The target is the SUI1 domain-containing protein from Arcella intermedia.

Target sequence: MTQVLNLERKGALFEDEDNTLNQTHNIHIRVVQRTNRKRITFVEGLPQKLNFHRTLRDLRKKLNCNGSIIEDPDLGNVIQLQGDHRQEVFNFLVETKISPDPNHIQIHGIT

Starting binder: SAEEEFVREAQRLLDKVYEAARRDREEARRYYEEMKDFLERNRGMKDARYYRYLLDQAKDLIN

In silico complex, binder last:
Amino acid sequence: MTQVLNLERKGALFEDEDNTLNQTHNIHIRVVQRTNRKRITFVEGLPQKLNFHRTLRDLRKKLNCNGSIIEDPDLGNVIQLQGDHRQEVFNFLVETKISPDPNHIQIHGIT
Amino acid sequence: SAEEEFVREAQRLLDKVYEAARRDREEARRYYEEMKDFLERNRGMKDARYYRYLLDQAKDLIN
């Protein structure tokens, strides 16, 4: 590989050509109310290469909460956590570099 | 709103599944099916997907 090929890669066209597509692959953190007092956090859009079992274990330990992995036919693997953990999950994703760019994470309000 | 009414009814039905499961598995099964039908009728609602996850997780209570 020569320096010329590296310059083509540095042209930013590979990085930003599909900004709209990048937003369709963003990570979403949502909270749904199961009962009047029980809230559930869902995390969707995580990278396919992620080790979901290890990630869930780390989240459960850090947040001291229960959770599970849901296989969704359209969304892929979705992490479910007991409680409202929107901010804690956001921080976790940035700190562990699962999503180092915070602009790729959307936090949604409670329904 | 329609979304708020959907959420309230989904919560009500899911509570009925759990409540009945403590007493009568057949009653819980009836509420489970009622909620399943309710979610299918309302699959366009913003949160319907998530209540389907929660209902599916309650399946062990009725088996």
């Amino acid at each position: 590989m020569t320096q010329v090929l590296n310059l083509e890669r540095k042209g930013a066209l590979f990085e930003d050509e599909d900004n709209t597509l990048n937003q369709t692959h963003n990570i979403h953190i949502r909270v749904v109310q199961r009962t009047n007092r029980k809230r559930i956090t869902f995390v969707e859009g995580l990278p396919q290469k992620l080790n979901f079992h290890r990630t869930l274990r780390d989240l459960r330990k850090k947040l001291n909460c229960n959770g599970s992995i849901i296989e969704d036919p359209d969304l892929g693997n979705v992490i479910q956590l007991q409680g409202d953990h929107r901010q804690e999950v956001f921080n976790f994703l940035v700190e562990t570099k699962i999503s180092p760019d915070p602009n790729h994470i959307q936090i949604h309000g409670i329904t | 709103s329609a979304e708020e009414e959907f959420v309230r009814e989904a919560q009500r039905l899911l509570d009925k599944v759990y409540e009945a499961a403590r007493r009568d598995r057949e009653e819980a099964r009836r509420y489970y099916e009622e909620m399943k039908d309710f979610l299918e009728r309302n699959r366009g609602m913003k949160d319907a997907r998530y209540y389907r996850y929660l209902l599916d997780q309650a399946k062990d209570l009725i088996n």

All structures here were computed rather than measured, as was every verdict on whether a mutation helped or hurt binding.

The first design combined R25K, D47E and Y50F, and was predicted to be severely damaging. No reliable complex emerged. In the starting binder, Tyr50 on helix 3 hydrogen-bonded to the target's Arg30 and Glu44, which phenylalanine cannot do without a hydroxyl. Binder Asp47 had bonded to target Thr111, while Arg25 on helix 2 had no lasting contact. The blame could not be assigned to one mutation.

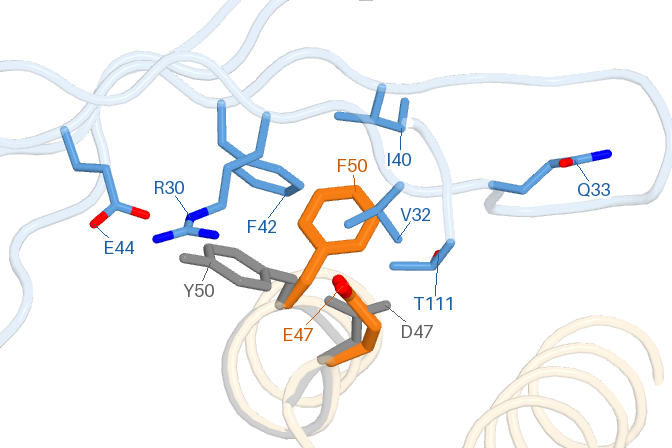
Y50F and D47E on the earlier pose near target Arg30, Glu44 and Thr111, with old side chains gray, new ones orange and target residues blue. Each close-up shows one of several predicted models, with close polar atoms joined by dashes; the description keeps to bonds found in a majority of the models.

E33R with D47K was also predicted to be very damaging. Both reversed a negative charge, and the binder's placement became uncertain. Its Glu33 had no steady contact, so losing the bond from Asp47 to target Thr111 was the more obvious, though unproven, suspect.

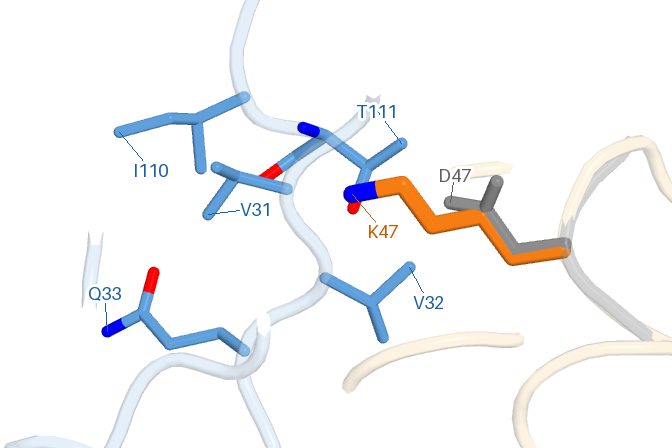
D47K overlaid on the earlier pose, near target Val32 and Thr111.

On its own, Q57V was predicted to do heavy damage. Binder Gln57, on helix 3, had hydrogen-bonded to target Gln80. Valine is shorter, nonpolar and less suited to helices, any of which might explain why the model found no convincing fit.

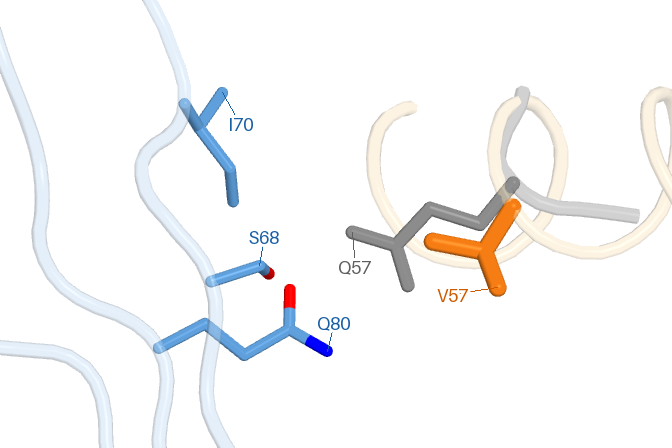
Q57V on the earlier pose, beside target Ile70 and Gln80.

Next came V7A, D47N and Y50K, together predicted to be strongly damaging. The binder's Val7 had only grazed target Thr111, but its Tyr50 had rested against target Arg30, Val32 and Phe42. Lysine removed that ring and would bring a positive charge toward Arg30, perhaps contributing to the lack of a dependable pose.

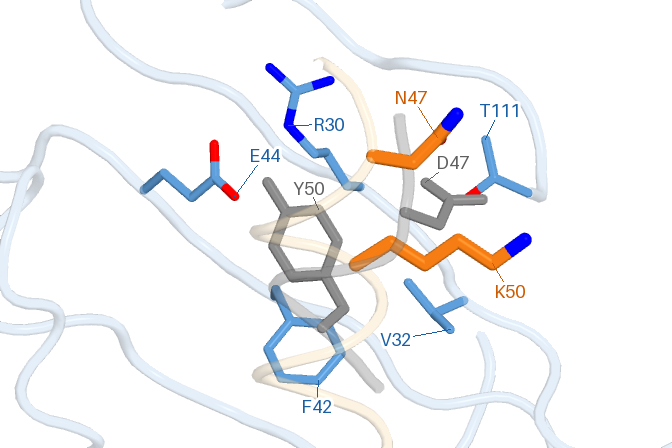
Y50K and D47N with target Arg30, Phe42, Glu44 and Thr111.

Pairing Q11E with Y50F was predicted to be highly damaging, again leaving the docking unresolved. Gln11, on binder helix 1, had bonded to the backbone of target Gln33. Glutamate cannot donate a hydrogen bond, but its effect was inseparable from the loss of the Tyr50 hydroxyl.

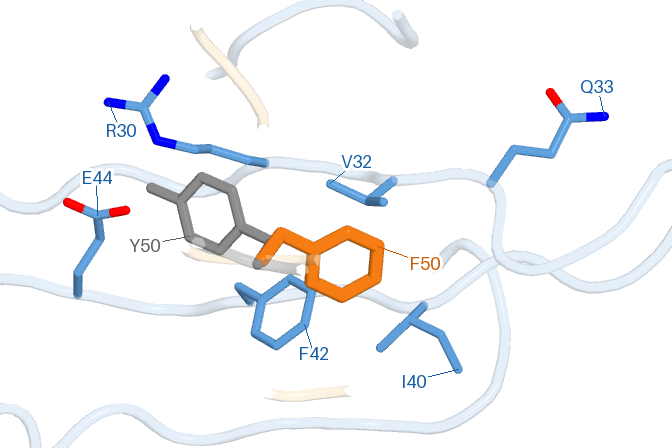
Y50F on the earlier pose, facing target Arg30, Phe42 and Glu44.

For Y53G, the prediction was severe damage. Binder Tyr53 had lain against target Phe42, Ile70 and Asp72, and hydrogen-bonded to the last. Glycine offers neither ring nor hydroxyl and tends to loosen helices, which probably explained why no credible complex formed.

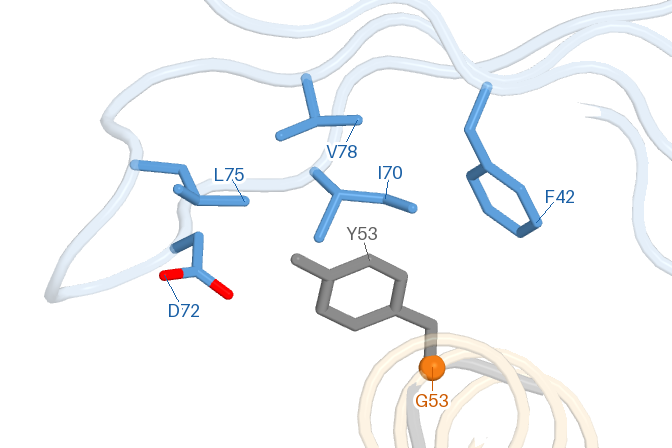
Y53G on the earlier pose, with target Phe42, Ile70 and Asp72.

Q11A and D47V together were predicted to be advantageous, giving a new best design so far. The binder gave up hydrogen bonds to target Gln33 and Thr111. Instead, its Ala11 brushed target Gln33 and Arg34, and its Val47 brushed target Val32. Small nonpolar groups may have been cheaper to bury, although such light contacts did not really explain the gain.

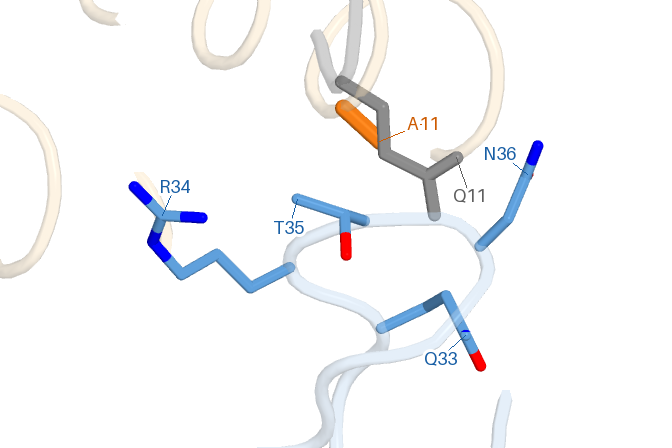
Q11A beside target Gln33, Arg34, Thr35 and Asn36.

Added to that pair, V7G was predicted to be advantageous and was carried forward. Binder Val7 had by now been leaning on target Thr111, whereas glycine made no lasting contact. The contacts offered no clear reason for the benefit, but touching the target's final residue appeared unnecessary.

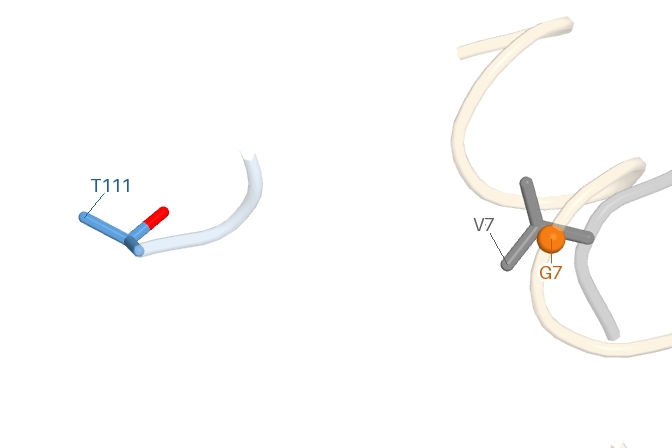
V7G near target Thr111.

The combination of L14Q, D15Q and L54M was predicted to be damaging relative to the best design so far. Binder Gln14 bonded to the backbone of target Arg34, and Gln15 to target Asn36, but the salt bridge from Asp15 to Arg34 disappeared. At binder position 54, methionine touched target Arg34 and Ile40, where leucine had covered Ile40 and Phe42. The new hydrogen bonds may not have repaid the lost charge pair and hydrophobic contact.

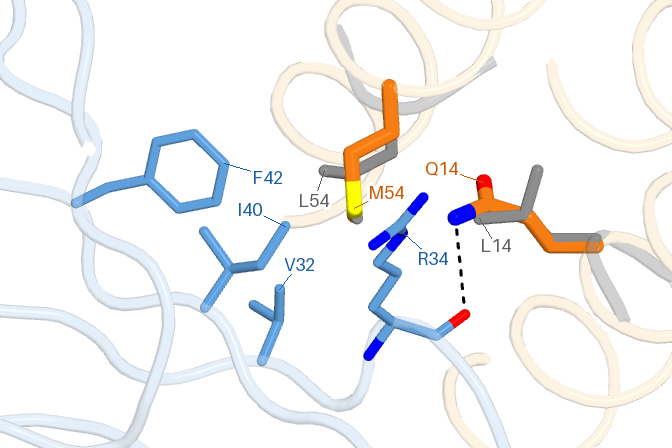
L54M and L14Q near target Arg34, Ile40 and Phe42, with the old binder laid onto the new pose.

R49N alone was predicted to be profoundly damaging. Binder Arg49 had reached from helix 3 to a target loop, forming salt bridges with Asp72 and Asp74 and lying against Leu75. Short, neutral asparagine presumably could not hold this acidic loop, and no trustworthy pose remained.

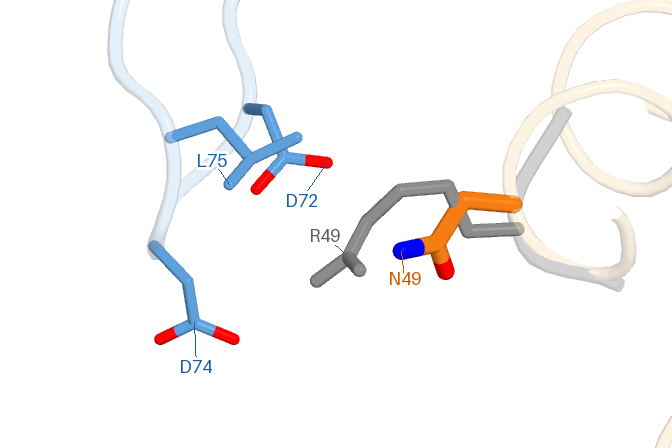
R49N on the earlier pose, opposite target Asp72, Asp74 and Leu75.

Tried by itself on the best design so far, Y50F was predicted to be very damaging. The binder could no longer be placed with confidence. Since only a hydroxyl was removed, its bonds to target Arg30 and Glu44 seemed important in this particular binder.

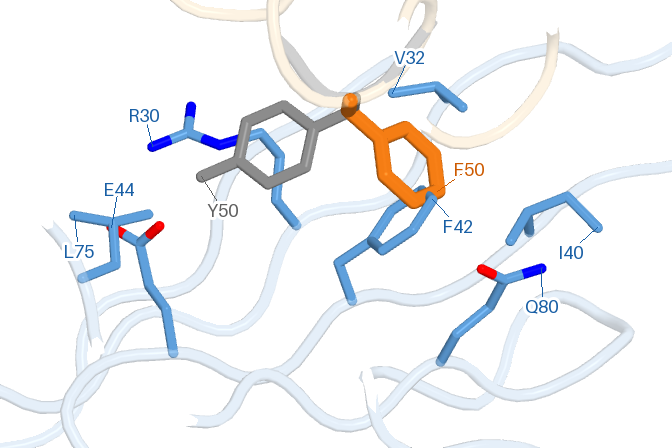
Y50F on the earlier pose, among target Arg30, Phe42 and Glu44.

R49K, Y53W and L54I were jointly predicted to be damaging. Binder Lys49 kept the salt bridge to target Asp72 but lost Asp74 and Leu75. Trp53 spread onto target Leu75 and Val78 while forfeiting the hydrogen bond to Asp72, and Ile54 kept leucine's partners. Broader packing apparently did not make up for a thinner polar network at the acidic loop.

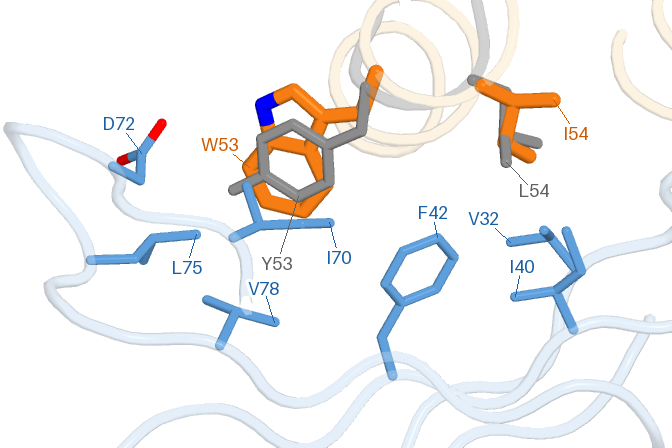
Y53W and L54I against target Ile40, Phe42, Ile70 and Asp72.

Severe damage was predicted for F38L with Y50F, which yielded no well-defined complex. Phe38, on binder helix 2, had no steady target contact, and Y50F alone had already produced a similar result, so little could be learned about the leucine.

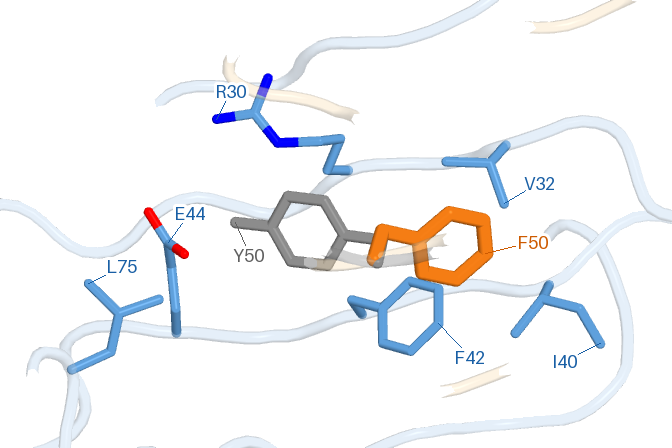
Y50F on the earlier pose, with target Arg30, Glu44 and Leu75.

The design carrying G7A, L14G and Y50F was predicted to be advantageous and became the best design so far. Binder Phe50 nestled against target Arg30, Phe42, Glu44 and Leu75 without tyrosine's hydrogen bonds. Ala7 made no steady contact, and Gly14 only skimmed target Arg34 and Thr35. Elsewhere, binder Ala11 and Asp15 engaged target Asn36, the latter through hydrogen bonds, while binder Tyr51 lost its bond to the target's Gln33 backbone. Removing leucine's bulk may have let helix 1 settle differently, though no mutation could be credited alone. The effect of Y50F evidently depended on its surroundings.

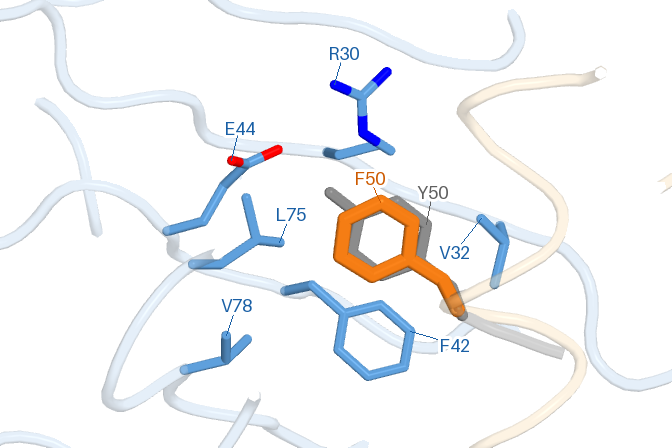
Y50F among target Arg30, Phe42, Glu44 and Leu75.

From there, Y18Q, V47M and Y51L were predicted to be strongly damaging. Binder Tyr18 had covered target Arg34 and Thr35, whereas glutamine bonded to target Lys38. Met47 and Leu51 both touched target Val32, but binder Arg49, Phe50 and Tyr53 each lost a packing contact. Binder Lys46 gained a salt bridge to target Glu44 while approaching the like-charged Arg30. Helix 3 may have shifted into a poorer fit.

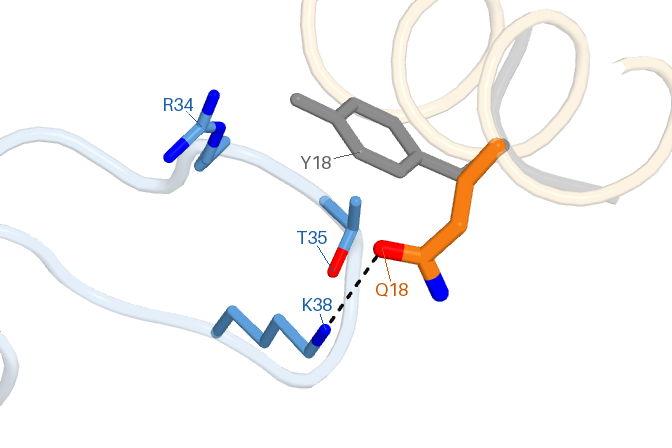
Y18Q near target Arg34, Thr35 and Lys38.

G14I, Y18W and Y53N were predicted to be highly damaging as a set, with no clear binding pose. The first two added bulk facing target Arg34 and Thr35, possibly crowding them. The third removed the binder's ring from target Phe42 and Ile70, as Y53G had.

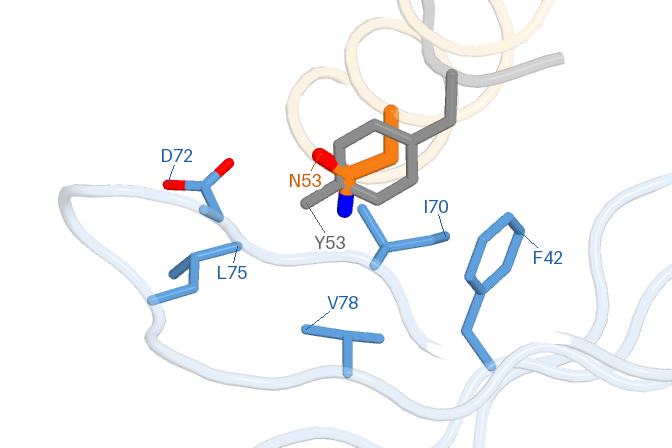
Y53N with target Phe42, Ile70 and Asp72.

The single mutation F50H was predicted to be damaging. Histidine stayed against target Arg30 and Phe42 and hydrogen-bonded to Glu44, but no longer reached Leu75. Binder Tyr51 regained its backbone bond, while Ala11 lost its packing and Asp15 its hydrogen bonds with target Asn36. In this setting, the larger, more hydrophobic ring seemed worth more than the added bond.

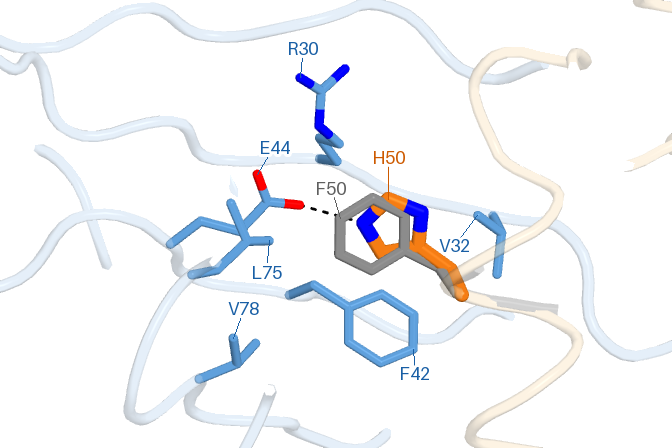
F50H beside target Arg30, Phe42, Glu44 and Leu75.

Y53V with L54Q was predicted to be severely damaging, and the model gave no dependable complex. Binder Leu54 had packed against target Arg34, Ile40 and Phe42, next to Tyr53. Shrinking one side chain and making the other polar probably left this largely hydrophobic patch poorly covered.

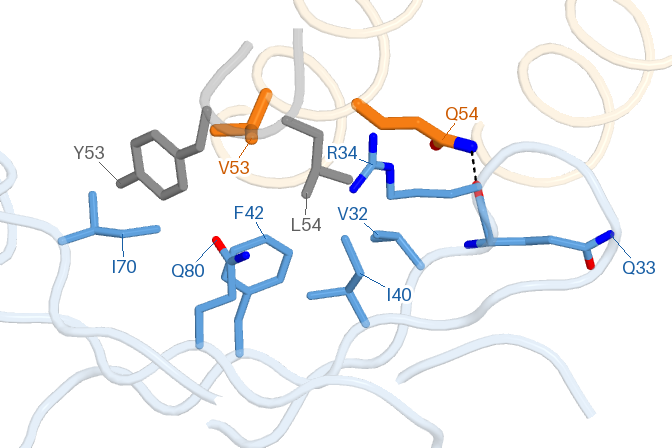
Y53V and L54Q facing target Ile40, Phe42 and Ile70.

The best design overall was therefore the one produced by G7A, L14G and Y50F. It differed from the start by V7A, Q11A, L14G, D47V and Y50F, and was predicted to bind far better, with a confidently modelled interface.

Final binder: SAEEEFAREAARLGDKVYEAARRDREEARRYYEEMKDFLERNRGMKVARFYRYLLDQAKDLIN

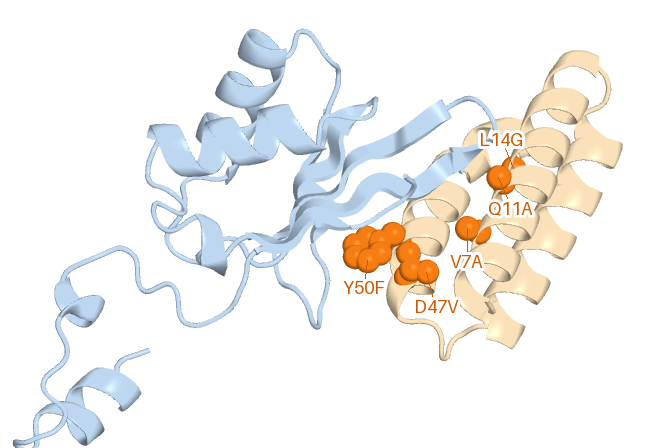
The final complex, with the target pale blue, the binder pale orange and side chains changed from the start as orange spheres.

The predictions favored a binder whose helix 3 covered the target's strands around Val32, Ile40, Phe42 and Ile70, using Phe50, Tyr51, Tyr53 and Leu54. At the edges, they favored Arg49 for the target's Asp72 and Asp74, the Tyr53 hydroxyl for Asp72, and Gln57 for Gln80. Position 50 did best with an aromatic ring, with phenylalanine advantageous only alongside Ala7 and Gly14. On helix 1, the preferred combination had small residues at 7, 11 and 14, Asp15 bonding to target Asn36, and Tyr18 over target Arg34 and Thr35.

The predictions argued against shortening and neutralizing binder Arg49, removing the ring at 53, or replacing Gln57 with valine. They also gave no support to adding hydrogen bonds at the expense of packing, since several designs gained new ones and were still predicted to bind less well.